Scientist: The target is a DUF4178 domain-containing protein from a Cloacimonadota bacterium: MLMPLRVGNFWIYGAGFTDDESNLFDGFKIEITGKLEIQYNETEKEVFVFRLSELQGEEWSFLQNVWFNYEDNGLYLYYYNPNTPYEILRVMIHRNPMEIGDEWQSVMNEEASCTENEIEITTNAGMFDCYEITSSNGKGYFCPEVGFVKGLFYIAFWHVINTSLIEYGTTD

The starting nanobody, numbered sequentially along its chain, is: EVQLVESGGGLVQAGGSLRLFCAASGFTFDDYIDAWLRQAPGKRREWVALIYSNGRTKYADSVKDRFTISRDNAKNTVSLQMNSLKPEDTAIYFCAREFAVFAILWGQGTQVTVSS

Modelled complex:
Amino acid sequence: MLMPLRVGNFWIYGAGFTDDESNLFDGFKIEITGKLEIQYNETEKEVFVFRLSELQGEEWSFLQNVWFNYEDNGLYLYYYNPNTPYEILRVMIHRNPMEIGDEWQSVMNEEASCTENEIEITTNAGMFDCYEITSSNGKGYFCPEVGFVKGLFYIAFWHVINTSLIEYGTTD
Amino acid sequence: EVQLVESGGGLVQAGGSLRLFCAASGFTFDDYIDAWLRQAPGKRREWVALIYSNGRTKYADSVKDRFTISRDNAKNTVSLQMNSLKPEDTAIYFCAREFAVFAILWGQGTQVTVSS
Repeated sequence: MLMPLRVGNFWIYGAGFTDDESNLFDGFKIEITGKLEIQYNETEKEVFVFRLSELQGEEWSFLQNVWFNYEDNGLYLYYYNPNTPYEILRVMIHRNPMEIGDEWQSVMNEEASCTENEIEITTNAGMFDCYEITSSNGKGYFCPEVGFVKGLFYIAFWHVINTSLIEYGTTD
Repeated sequence: EVQLVESGGGLVQAGGSLRLFCAASGFTFDDYIDAWLRQAPGKRREWVALIYSNGRTKYADSVKDRFTISRDNAKNTVSLQMNSLKPEDTAIYFCAREFAVFAILWGQGTQVTVSS
């Protein structure tokens, strides 16, 4: 399991740069703050609530809550359909289990694939053995029992950022 | 039905000002981020200004101190005051609203043309 889902888990990332290399944030934090039930396809579904915050000066400022959970084949983001706000949609973030050559439709209608495994990634938070996920916008590194560690990440509607992990806390 | 409709675009001389408006309808969400983006001919769409649910704002470096994004929650509108306009500000300007990380509603766009 790449991203460990437990209330209290958190990830802190360094400065995030857009695809035109403008600095968007000095830091970004993801926290799992709770669970809730949603209606997806006429069925109650439990999701984890991820709180997204950005660093402004020395303080964390709230950006947004987003919803994630594992299904049999992968980690999914759940979100409201902007055109019909009572409808909830979902999109796969990564496969689970993950194997080289796996392909899926990801965020922003991107075709994503697993192009490497056990690739060593060094960050300020440590060294990790990761899967490499490739899309047309670039590469992201997801590491077993850690989650997203480095590379291109989609945050907020129009921002593709390049960032890396500087601190995290997960419990088993 | 949820819609965003832009207005206020047009032709203006360099150094002039315009105010764009974006009217939102059919929304029931409490937490969202509103934005203005623009697309010049032959270029990728780029963000211009953001306003977060808590009222904080961000601006692209190219428009900082010249443009101001604001929101009127009672009227469910977002506006962009554009001052000291330059020819390079010529573009189609789009209003956008994000409800979750990837749930994005787009307006149709409004043309802004700045003559030298």

Colleague: All structures and binding outcomes here are computer predictions, not measurements.

Scientist: What happens in the first step, with A35K in the binder's CDR1 and F99L in CDR3?

Colleague: Predicted binding is reduced, so the starting design remains the current lead. Neither version can be placed reliably on the target, leaving no contacts to explain the difference.

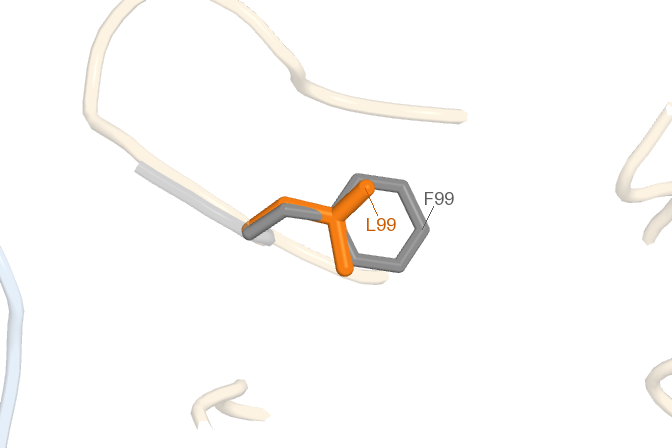
F99L, with the old binder overlaid on the new pose and no target residue near enough to draw; close-ups show old side chains in gray, new ones in orange and target residues in blue. Throughout, dashed lines are the polar contacts of just the one model drawn; only those that persist from model to model count as bonds in the text.

Scientist: What about G26N in CDR1 with A100S in CDR3?

Colleague: Predicted binding is essentially unchanged, and neither mutation is kept. Both add polar groups, but how the binder sits is still uncertain.

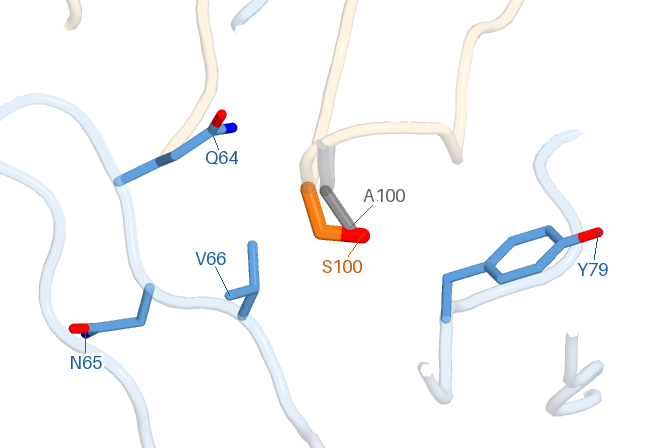
A100S with target residues Q64, N65, V66 and Y79.

Scientist: And Y52T in CDR2 with A103S in CDR3?

Colleague: The pair is predicted to improve binding and becomes the current lead. A credible pose now emerges, in which binder S103 rests against target Y80 and hydrogen-bonds to its backbone, while binder T52 only grazes target E54 and L63. Serine's added hydroxyl may help, as may removing the bulky tyrosine; this step cannot separate them.

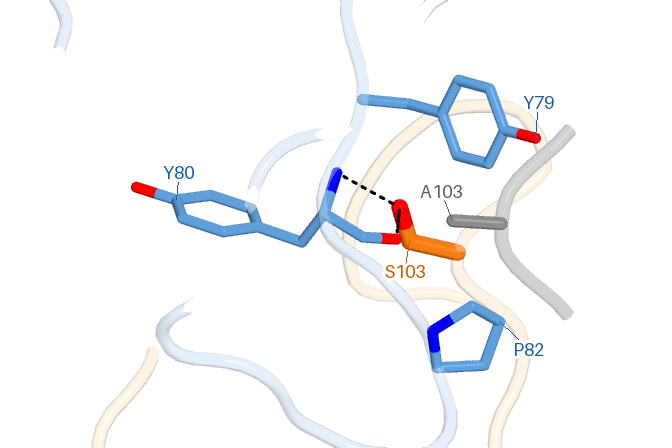
A103S with target residues Y79, Y80 and P82.

Scientist: How do F102I and S103P, both in CDR3, fare?

Colleague: They are predicted to diminish binding and are dropped. In the current lead, F102 lies against target L77, Y79, V107, Y154 and W158, but the variant has no dependable placement. Proline lacks both serine's hydroxyl and its backbone NH, so it may break the bond to target Y80, though the isoleucine could also contribute.

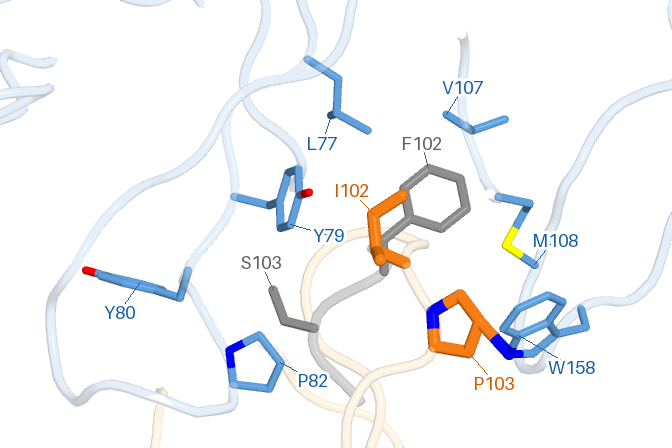
F102I and S103P with target residues including L77, Y79, Y80, V107 and W158.

Scientist: What do T52R and K58Y do in CDR2?

Colleague: Predicted binding is greatly reduced, so the current lead stands. Binder K58 forms a salt bridge with target E54, hydrogen-bonds to the backbone of target L24 and touches neighboring F25. Tyrosine cannot supply that charge, and arginine may be too long to replace the lightly engaged T52. Either could explain why the pose becomes uncertain.

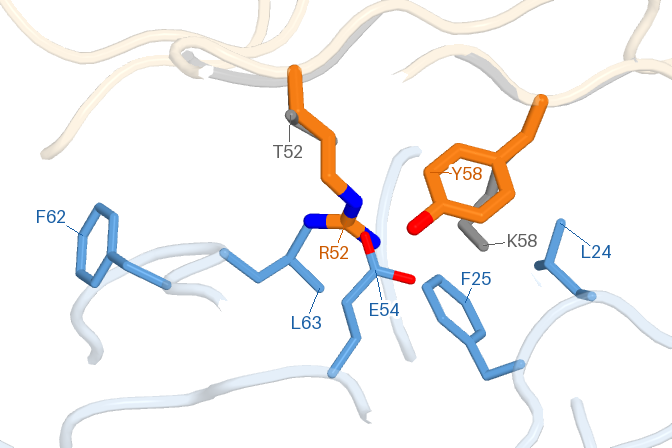
K58Y and T52R overlaid on the earlier design's pose, with target residues L24, F25, E54, F62 and L63.

Scientist: What about F102D alone?

Colleague: It is predicted to boost binding greatly and is carried forward. Aspartate keeps phenylalanine's contacts with target Y79 and V107, gives up L77, Y154 and W158, and adds a hydrogen bond to the backbone of target M108. This suggests that a small polar group suits the spot better than a large ring.

Other contacts shift too. Binder D31 leaves target F62 to hydrogen-bond with N65, and binder K58 settles against target E54. Binder N54 loses its hydrogen bond to target S61, and binder V101 loses touch with target V66.

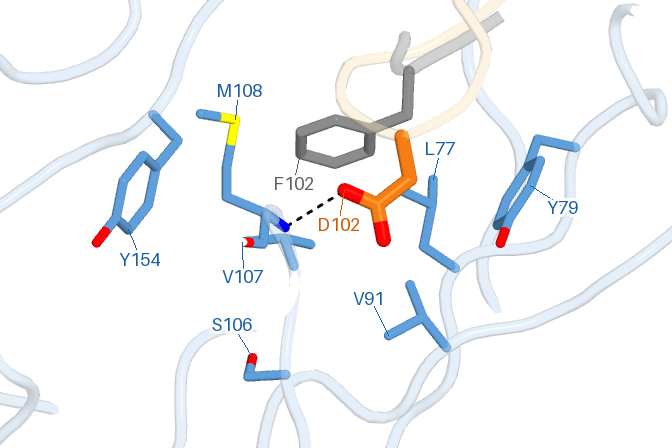
F102D with target residues including L77, Y79, V107, M108 and Y154.

Scientist: And L50D in CDR2 with E98Q in CDR3?

Colleague: Predicted binding is improved, and both join the current lead. Where binder L50 simply leans on target W158, D50 hydrogen-bonds to W158 and H159. Binder E98 touches target A156 and F157, whereas Q98 sits against A156 and W158 and hydrogen-bonds to target Q64 and the backbones of I155 and F157. Glutamine's amide can donate hydrogen bonds as well as accept them, which may suit that backbone, but neither mutation is tested alone.

Nearby, binder I33 and A35 gain contact with target W158, and binder V101 with target A156. Binder I33 parts from target L63 and F157, and binder F29 from target P85.

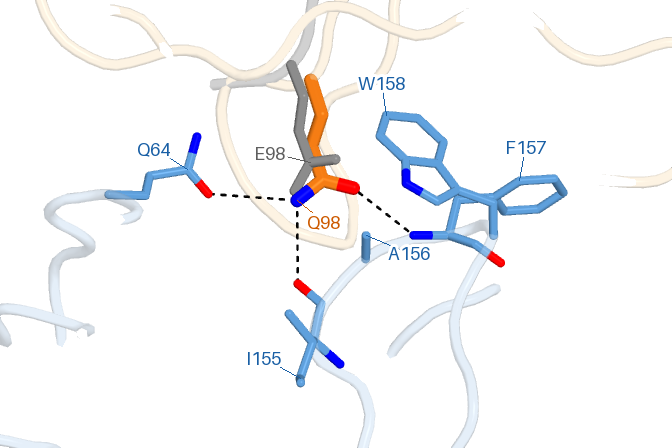
E98Q with target residues Q64, I155, A156, F157 and W158.

Scientist: How does S103T in CDR3 fare?

Colleague: It is predicted to impair binding severely, so serine stays. Binder S103 fits against target Y79 while bonding to the Y80 backbone; with threonine, no reliable pose remains. Since threonine keeps a hydroxyl and adds only a methyl group, the site probably has little room for branching.

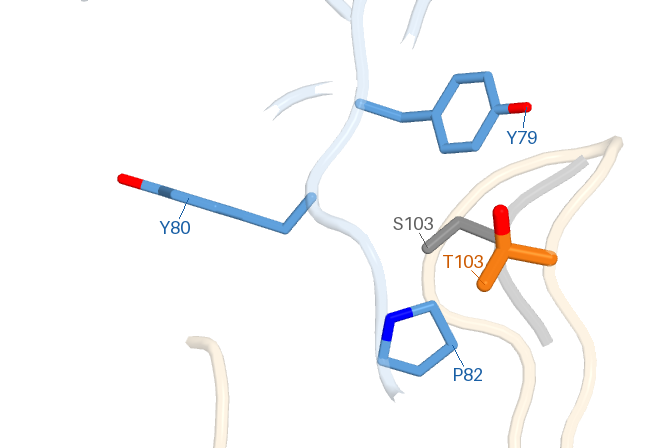
S103T with target residues Y79, Y80 and P82.

Scientist: What comes of I33R in CDR1 with N54T in CDR2?

Colleague: Predicted binding is reduced, and the pair is set aside. Binder I33 contacts target Q64 and W158, but arginine retains only W158. Binder position 54 also loses its faint contact with target F62. A long, charged side chain may fit less snugly than isoleucine, although the two effects are entangled.

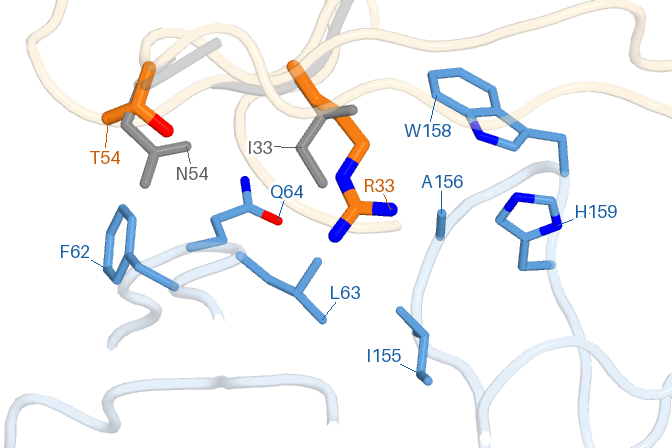
I33R and N54T with target residues including F62, Q64 and W158.

Scientist: And I33H with D50W?

Colleague: These mutations are predicted to diminish binding and are not kept. Binder W50 reaches target L24, F25 and F157 but forfeits the hydrogen bonds to W158 and H159. Binder H33 touches target L63 instead of Q64 and W158.

Elsewhere, binder S53 and N54 gain bonds to the backbones of target L63 and F62, and binder Q98 gains packing against target F157. However, binder F27 loses target P85, and binder D31 loses target N65. The larger rings may shift the binder, with the new contacts failing to repay those lost.

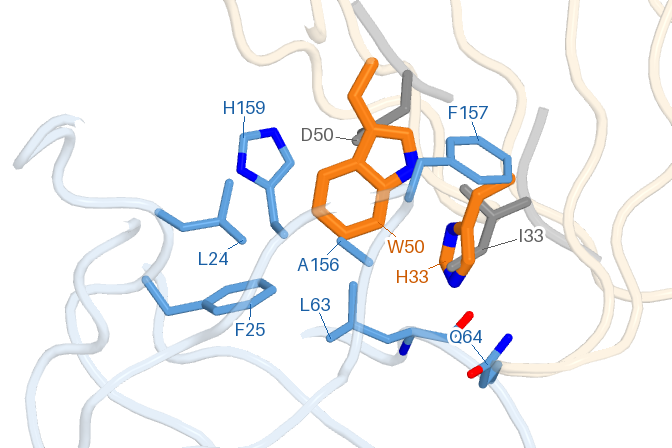
D50W and I33H with target residues including L24, F25, L63, F157 and H159.

Scientist: What about N54S in CDR2 with V101I in CDR3?

Colleague: Predicted binding stays about the same, so the current lead holds. Binder S54 turns a glancing contact with target F62 into a hydrogen bond to its backbone. Binder I101 keeps valine's contacts with target V107, M108 and A156 and adds Y154. The contacts do not explain why these additions bring no gain.

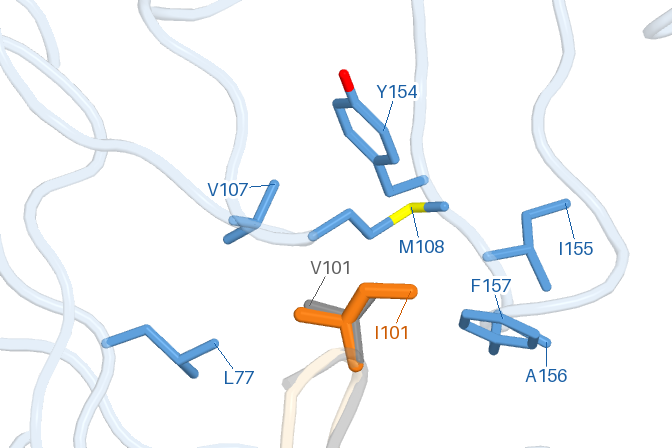
V101I with target residues including V107, M108, Y154 and A156.

Scientist: What follows from I33A with Q98S?

Colleague: This step is predicted to impair binding and is discarded. Both shorter side chains touch target F157 and W158, but lose target Q64, and glutamine's hydrogen bonds disappear. Binder L37 also loses target W158, binder T52 loses target L63, and binder V101 trades target A156 for Y154. Serine is probably too short to span glutamine's partners, though trimming I33 may matter too.

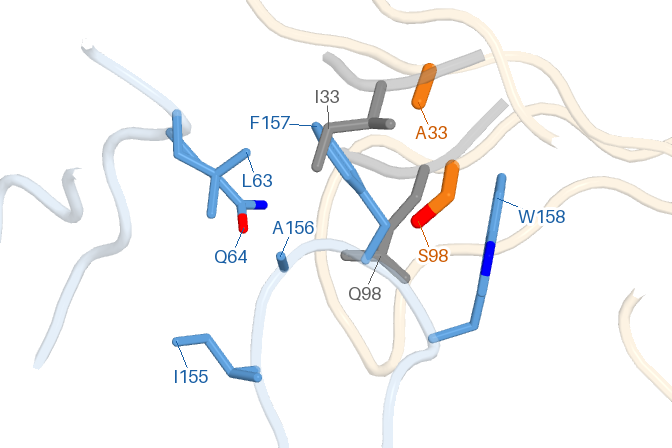
Q98S and I33A with target residues L63, Q64, I155, A156, F157 and W158.

Scientist: How about F29Y in CDR1 with D102T in CDR3?

Colleague: Predicted binding is effectively unchanged, and neither is adopted. Binder Y29 stays against target Y80 and adds a hydrogen bond to the Y86 backbone, while binder V101 picks up target Y154. Binder T102 reproduces aspartate's contacts with target Y79, V107 and the M108 backbone. That suggests small size and hydrogen bonding matter more there than negative charge.

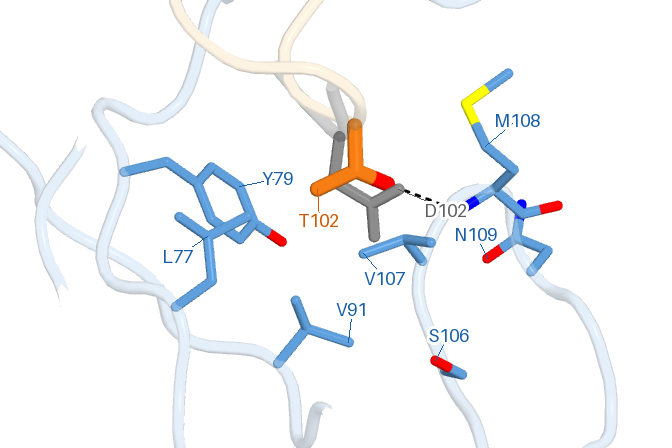
D102T with target residues including Y79, V107 and M108.

Scientist: What happens with F29P and S103D?

Colleague: Predicted binding is sharply reduced, so the current lead remains. The variant cannot be positioned with confidence. Both original binder residues contact target Y80, so losing the phenylalanine ring, constraining CDR1 with proline or replacing the serine could each be responsible.

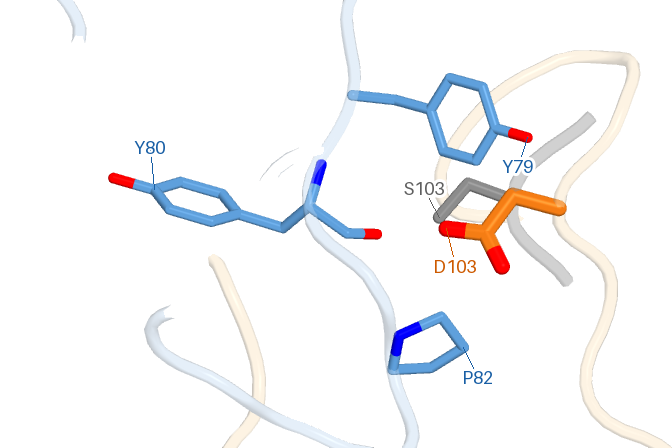
S103D with target residues Y79, Y80 and P82.

Scientist: And S103D by itself?

Colleague: It is predicted to diminish binding greatly and is rejected. The pose is again unresolved, so this mutation is damaging even without F29P. Aspartate is larger than serine, charged and has no hydroxyl to donate a hydrogen bond. Together with S103T, this points to a tight fit beside target Y79 and the Y80 backbone.

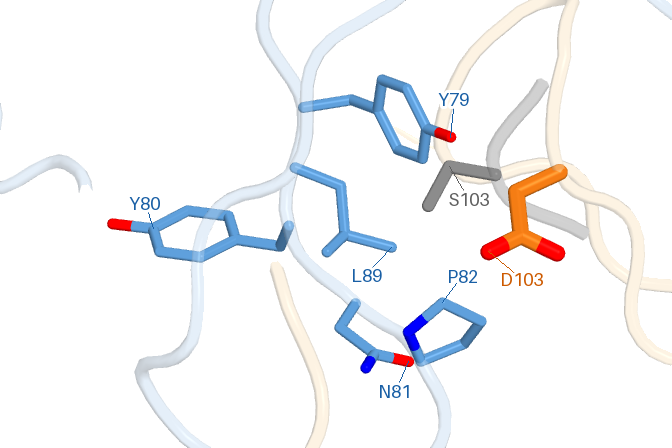
S103D with target residues Y79, Y80, N81, P82 and L89.

Scientist: Which design comes out best overall?

Colleague: The one carrying L50D, Y52T, E98Q, F102D and A103S. Its predicted binding is greatly improved over the start, with moderate confidence in the modelled interface. Its sequence is: EVQLVESGGGLVQAGGSLRLFCAASGFTFDDYIDAWLRQAPGKRREWVADITSNGRTKYADSVKDRFTISRDNAKNTVSLQMNSLKPEDTAIYFCARQFAVDSILWGQGTQVTVSS

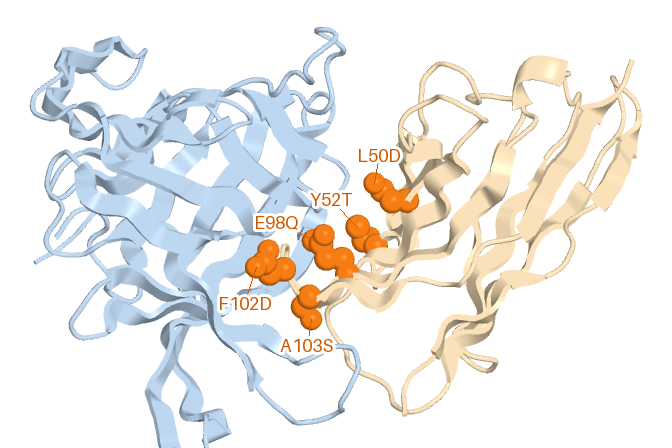
The whole final complex, with the target pale blue, the binder pale orange and side chains that differ from the start as orange spheres.

Scientist: So what does this target want from a binder?

Colleague: The predictions favor polar CDR3 residues that reach the target's backbone. The clearest cases are serine at binder position 103, beside target Y79 and Y80, and a small hydrogen-bonding residue at 102, aspartate or apparently threonine, facing target M108. Paired mutations also support binder Q98, linking target Q64 to I155 and F157, and binder D50, bonding to target W158 and H159.

Around these, the modelled interface surrounds target W158 with nonpolar binder residues I33, A35, L37 and W47, and pairs target E54 with the binder's positive R56 and K58. Binder position 52 appears to suit a compact threonine, while 101 accepts valine or isoleucine.

The predictions argue most strongly against threonine or aspartate at 103, and against phenylalanine at 102. With less certainty, because the mutations come in pairs, they also disfavor proline at 103, replacing I33 or K58, shortening Q98, and putting bulky residues at 50 or 52.